The target was Immunity protein 30 from Lachnospiraceae.

Target sequence: MKINYSEEWIEFTQKKEEFESASFYYNNNVDEDKKISDLRKALKETDLLRQLSVIRMMGEGYIFPDSIELVLEEVVEIAVTGHEECAGWAGIALNHLSKEKWKSRIIELITYYTERNREDKAVFHYSWLLLYKLGFKHALKEYIKKYKAYMEGELDEEDLSEIDHIEEGLE

Starting binder sequence: MRRRRFRFRSREEFELYLEFIKLLFEFDEVSGYDEDDPVFNSIFDFVFSLPFRGDLEAYERFLARFRAELERRRR

Computed backbone of the complex, before any changes:
Amino acid sequence: MKINYSEEWIEFTQKKEEFESASFYYNNNVDEDKKISDLRKALKETDLLRQLSVIRMMGEGYIFPDSIELVLEEVVEIAVTGHEECAGWAGIALNHLSKEKWKSRIIELITYYTERNREDKAVFHYSWLLLYKLGFKHALKEYIKKYKAYMEGELDEEDLSEIDHIEEGLE
Amino acid sequence: MRRRRFRFRSREEFELYLEFIKLLFEFDEVSGYDEDDPVFNSIFDFVFSLPFRGDLEAYERFLARFRAELERRRR
Repeated sequence: MKINYSEEWIEFTQKKEEFESASFYYNNNVDEDKKISDLRKALKETDLLRQLSVIRMMGEGYIFPDSIELVLEEVVEIAVTGHEECAGWAGIALNHLSKEKWKSRIIELITYYTERNREDKAVFHYSWLLLYKLGFKHALKEYIKKYKAYMEGELDEEDLSEIDHIEEGLE
Repeated sequence: MRRRRFRFRSREEFELYLEFIKLLFEFDEVSGYDEDDPVFNSIFDFVFSLPFRGDLEAYERFLARFRAELERRRR
């Protein structure tokens, strides 16, 4: 049986295969020290499109979990404090990691970045959703208790209503 | 120019967010946590990633689909 594709389709799929081969090579053959240097620089790019490119490759699986682990701190920081377009991809990337191996460290980092950024309530927004998505419900309950304690007197009506809704759902 | 994050651009958007929280936990109650559930992952990919940048119509369409799926699972 013969299947005829357009030249444009053939070229498109060949470029995709070349990219996938390069991805496999980079993940398996580049030294950890070089990966840490490359990935850390890319995740700290001031150009949003460049930052999005690397974090999206992590979420899409073109940067493998073993490579993501090397820059876990930077990925968690983006997931909870980063630009909204990057934060979602960072959460997807974290979901690729072994939760057995990384759960405690991820929770620690989320807590750390929230406390350092307590004045930015979007950090709370992304952090509770991330904890829930990763299945860390006990950690989420403790996270909210802690947040309410150190934010006492700084939460407005909308903040309190949001927290009430989340707490009602967690009961 | 420094990048700024905004949670909500209107009271209407905030109210949709509160409705999402309710539906999320109703979905959890009906379906339970299952990281391999394609609906669960799709809901989070939509909410957690790009689409909620203040587009009320997109938000409303998402919630309608979410509610419809929740009702389908209750049967």

All structures and effects on binding reported here came from computational prediction, not laboratory measurement.

## Variant 1: F62K

In our computational screen, F62K was predicted to strengthen binding, and it became the current lead. Neither side chain at this helix 3 position steadily touched the target, so no direct contact explained the gain. The pose shifted: binder M1 and R3 gained contacts around target L48, T81 and H83, while binder F8, R11 and L24 lost theirs with target H125, E158 and W128, respectively.

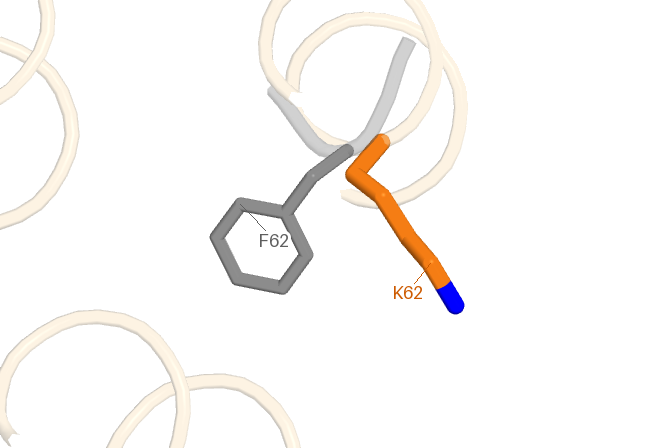
F62K, with the old binder overlaid on the new pose (old side chain gray, new orange; target residues, blue in close-ups, are too distant to appear). Dashes in these pictures mark polar contacts in a single prediction; the text goes by what most predictions agree on, which may be fewer bonds.

## Variant 2: F48N

With F48N, the modelled interaction was undermined. In helix 2, F48 had rested against target A87, G88, Y126 and L129, with a backbone hydrogen bond to H125. Asparagine kept only Y126 and L129, and a small polar amide probably suited this largely nonpolar surface poorly.

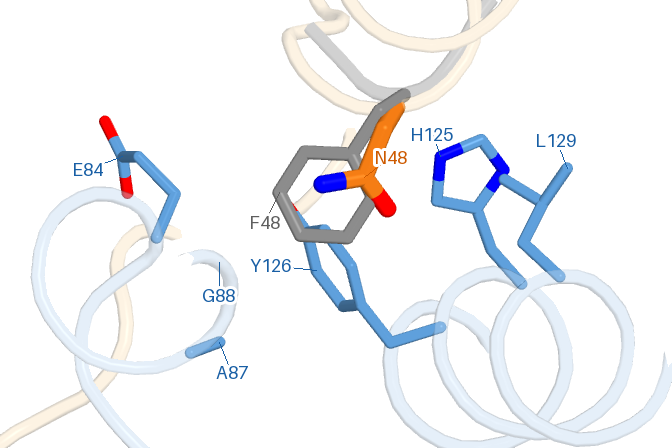
F48N beside target A87, G88, H125, Y126 and L129.

## Variant 3: R4S

Upon R4S, the complex was predicted to form about as readily. R4, in the N-terminal loop, had only grazed target E84, and serine made no lasting contact. Binder R5 gained interactions as M1 and R3 lost some, suggesting an adaptable loop.

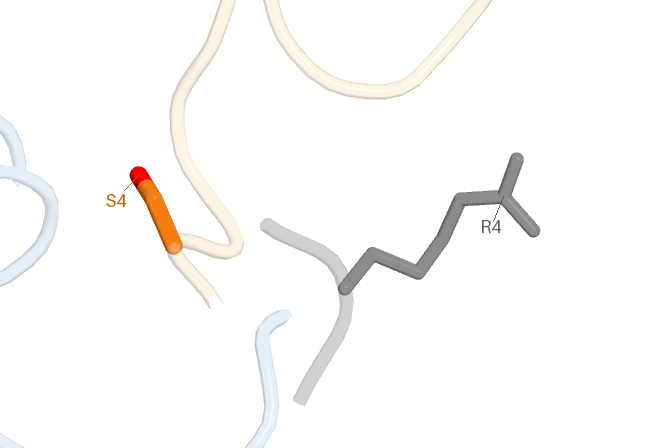
R4S, with the old binder overlaid on the new pose.

## Variant 4: F25W

Assessed computationally, F25W underperformed the current lead. In helix 1, F25 had nestled among target W128, Y132, I166, G169 and L170. Tryptophan hydrogen-bonded to the I166 backbone but lost its nonpolar contacts with W128 and I166, suggesting that the larger ring fitted less well.

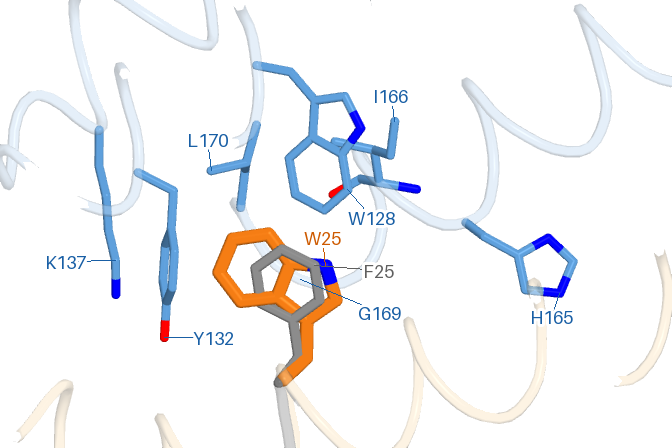
F25W among target W128, Y132, I166, G169 and L170.

## Variant 5: F14K+R53G+R65E

In silico, F14K+R53G+R65E left affinity about the same. F14, in helix 1, had lain along target E158, S161 and E162, whereas lysine reached only E158. Loop residue 53 lost a marginal contact with target E84, and residue 65 in helix 3 stayed clear of the interface. The edits were not carried forward.

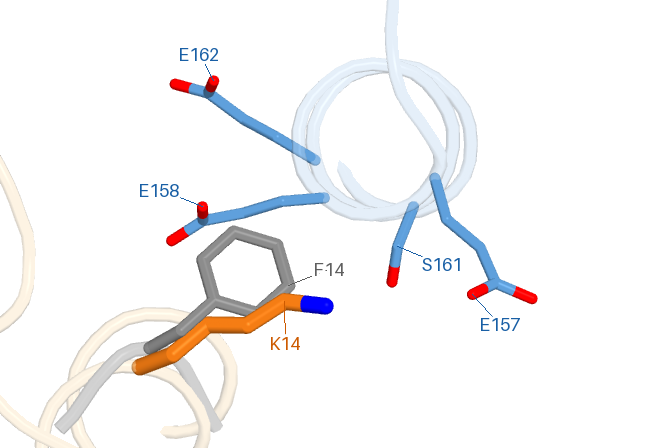
F14K near target E157, E158, S161 and E162.

## Variant 6: F14H

The binder with F14H was predicted to match the current lead. Histidine touched target E158 and hydrogen-bonded to its backbone but gave up S161 and E162. This polar patch apparently did not require phenylalanine, although the lead retained it.

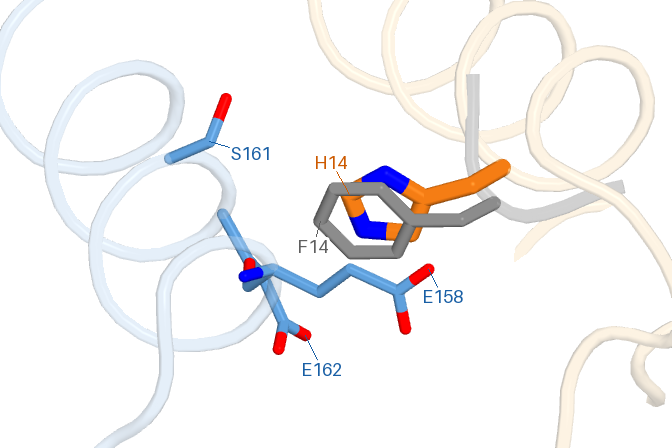
F14H near target E158, S161 and E162.

## Variant 7: R2Y+L24F+F48V

Our screen predicted that R2Y+L24F+F48V would greatly weaken binding. No reliable pose emerged, so the new contacts were unknown. In the lead, R2 had brushed target H83, L24 in helix 1 had met Y132, and F48 had covered the patch around Y126 and L129. Disturbing two hydrophobic interface residues was a plausible cause, but no edit was isolated.

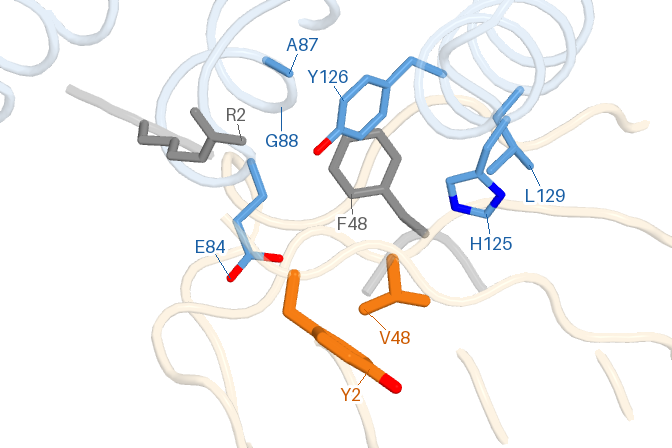
F48V and R2Y overlaid on the earlier design's pose, with target E84, A87, G88, H125, Y126 and L129.

## Variant 8: M1S

M1S left the modelled interaction essentially undisturbed. Methionine had touched target L48, Q51 and H83, while serine held no stable contact, so this terminal side chain seemed to contribute little.

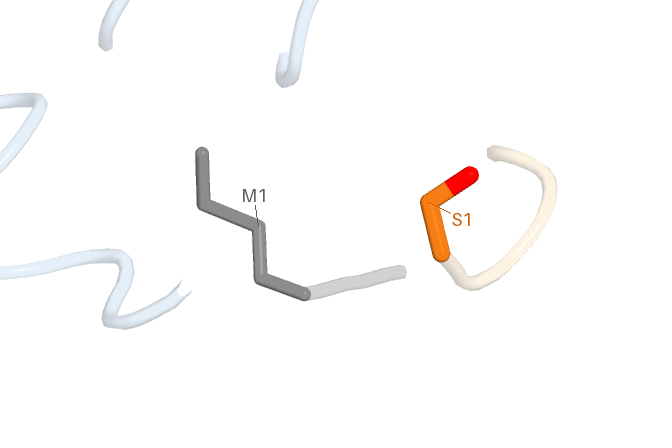
M1S, with the old binder overlaid on the new pose.

## Variant 9: M1N+R3Y+F25Y

Upon M1N+R3Y+F25Y, the complex was predicted to form less readily. N1 merely skimmed target E119. R3 had formed a salt bridge with target D120 and a hydrogen bond to the T81 backbone, whereas tyrosine lay against K121. Like tryptophan before it, Y25 bonded to the I166 backbone and lost W128. That parallel implicated position 25, though the edits were not separated.

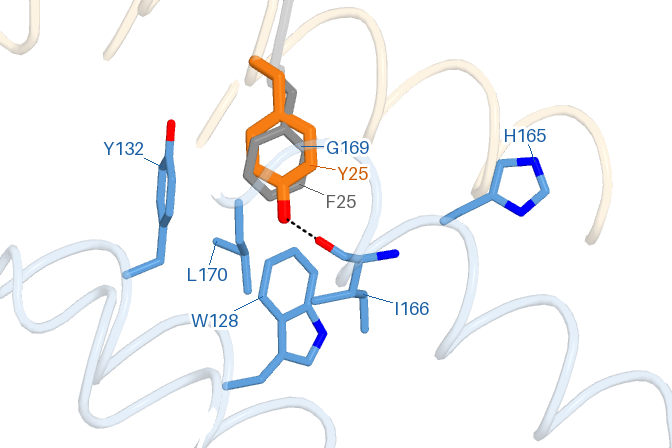
F25Y among target W128, Y132, I166, G169 and L170.

## Variant 10: L24V

When modelled, L24V fell far short of the current lead. Valine still touched target Y132, but binder Y33 lost its contact with that ring, and binder F48 lost its backbone hydrogen bond to target H125. Shorter and less favorable in a helix, valine may have unsettled the surrounding structure, though the contacts did not fully explain so large a drop.

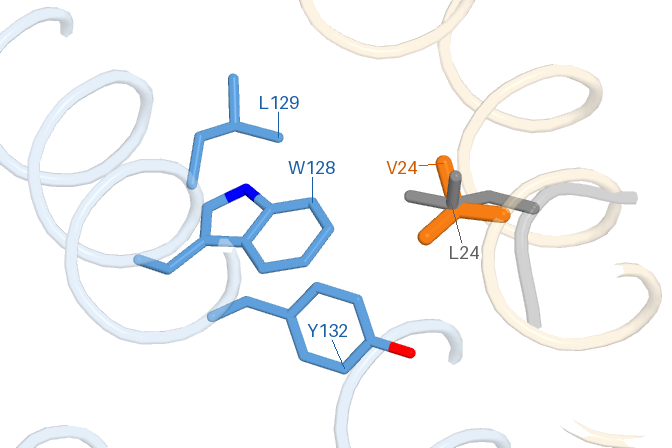
L24V beside target W128, L129 and Y132.

## Variant 11: F52I

In silico, F52I did not appreciably alter affinity. F52, in helix 2, had leaned on target E84 and Y126, and isoleucine engaged neither, suggesting that these contacts were dispensable.

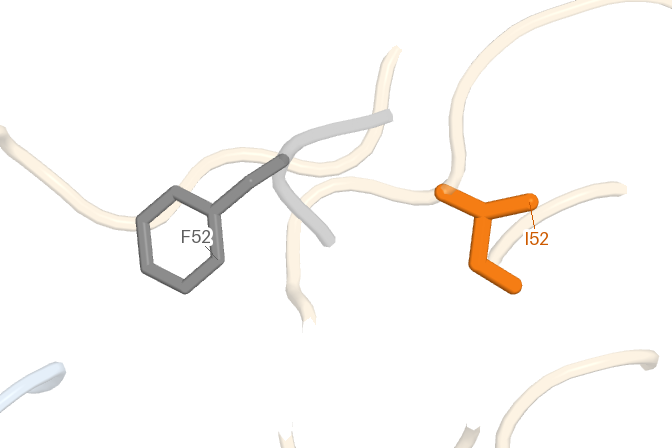
F52I, with the old binder overlaid on the new pose.

## Variant 12: F6Y+R11Q+F44L

The binder with F6Y+R11Q+F44L was predicted to underperform the current lead. Loop residue 6 kept its contacts with target K121, A122 and H125. Neutral Q11 in helix 1 gave up arginine's salt bridge to target E157, and L44 in helix 2 retained Y132 and K133 but no longer reached L129. Either loss could have contributed.

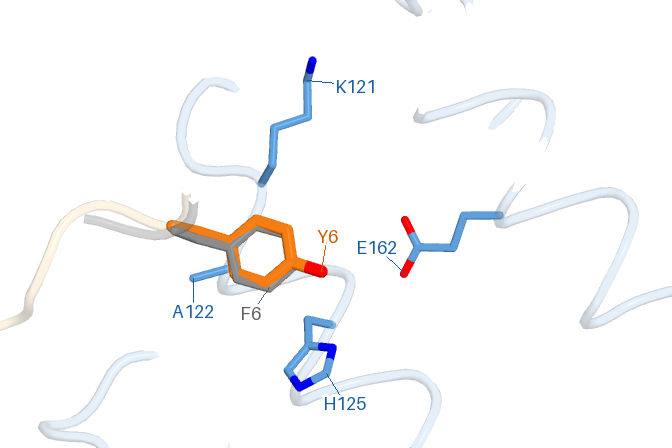
F6Y near target K121, A122, H125 and E162.

## Variant 13: R3H

Our screen predicted that R3H would leave binding largely unchanged. Histidine lost arginine's contacts with target T81, G82 and H83, along with the D120 salt bridge. Their apparently low cost made the loss of R3 a less likely explanation for variant 9.

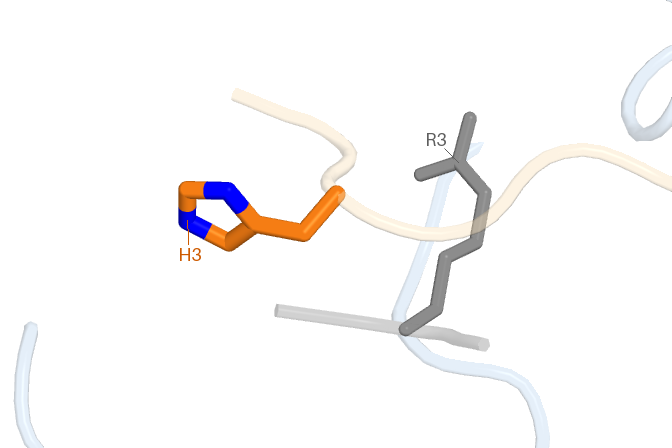
R3H, with the old binder overlaid on the new pose.

## Variant 14: F40L+V47I+S49W

F40L+V47I+S49W reinforced the modelled interaction, and this variant became the current lead. All three edits lay in helix 2. L40 largely withdrew from target Y132. I47 kept valine's contact with L129 and added W128, though its backbone bond to H125 was lost. W49 lay against target E84 and E85, where serine had made no steady contact.

Binder L24 also regained target W128, while binder F48 left A87 and G88, so those two contacts appeared nonessential. Broader coverage by the larger side chains may have driven the gain, but no single edit could be credited.

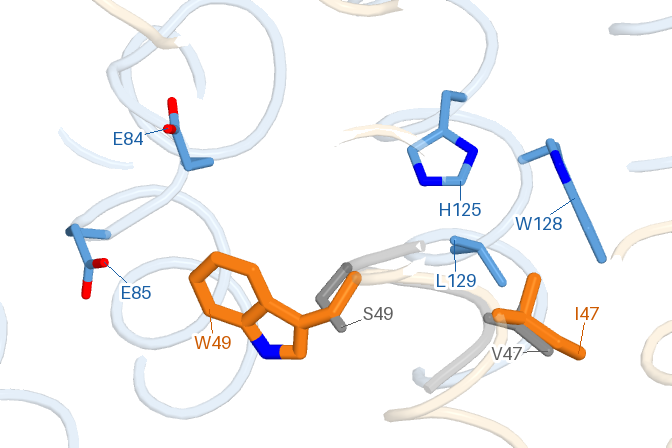
V47I and S49W with target E84, E85, H125, W128 and L129.

## Variant 15: R4F

Upon R4F, the complex was predicted to form about as readily as with the current lead. R4 now touched target E84 and bonded to it through its backbone, and phenylalanine kept neither interaction. As with R4S, the side chain seemed to matter little.

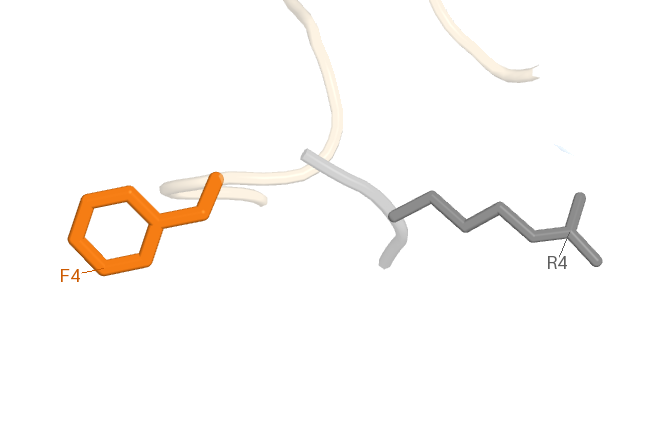
R4F, with the old binder overlaid on the new pose.

## Variant 16: F14R+S42G+R53G

Assessed computationally, F14R+S42G+R53G performed like the current lead and was not retained. R14 formed a salt bridge with target E158 but lost S161 and E162, perhaps an even trade. Residue 42 in helix 2 and loop residue 53 stayed off the target before and after.

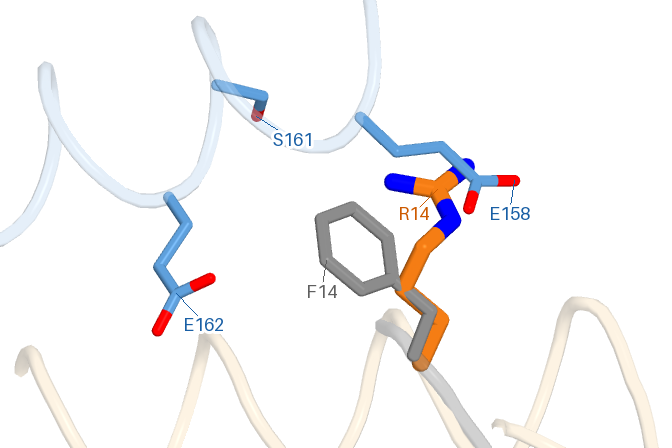
F14R near target E158, S161 and E162.

## Final design and target preferences

The best design was variant 14, which carried F62K+F40L+V47I+S49W. It was predicted, with a confident interface, to bind better than the starting binder.

Final binder sequence: MRRRRFRFRSREEFELYLEFIKLLFEFDEVSGYDEDDPVLNSIFDFIFWLPFRGDLEAYERKLARFRAELERRRR

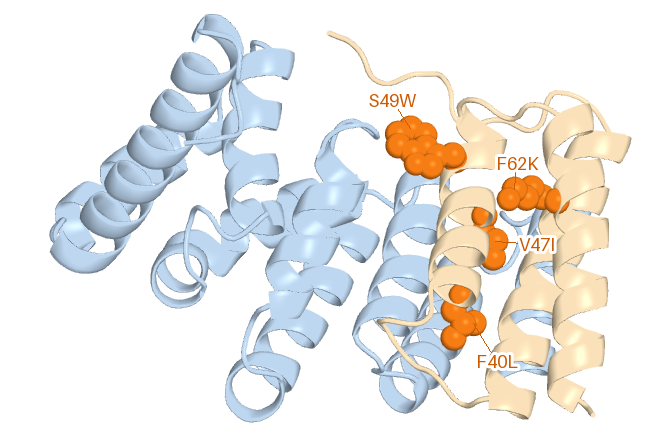
The final complex, with the target pale blue, the binder pale orange and side chains that differ from the start as orange spheres.

The predictions favored well-fitted hydrophobic side chains over target W128, L129 and Y132 and the adjoining Y126 and I166. On the binder, this meant leucine at 24 and phenylalanine at 25 and 48. F44 was supported only by a combined variant, as were I47 and W49, which came with L40. K62 was favored without touching the target.

Binder I21 added nonpolar contact with target W128 and I166. Polar links joined binder Y17 to target H125 and E162, and binder D28 to target Y132 and K137. None of these three binder positions was tested.

The predictions disfavored valine at 24, asparagine at 48 and larger rings at 25, even those adding a hydrogen bond. Binder positions 1, 3, 4, 14 and 52 tolerated substitution, and a new salt bridge from position 14 came with no net predicted gain.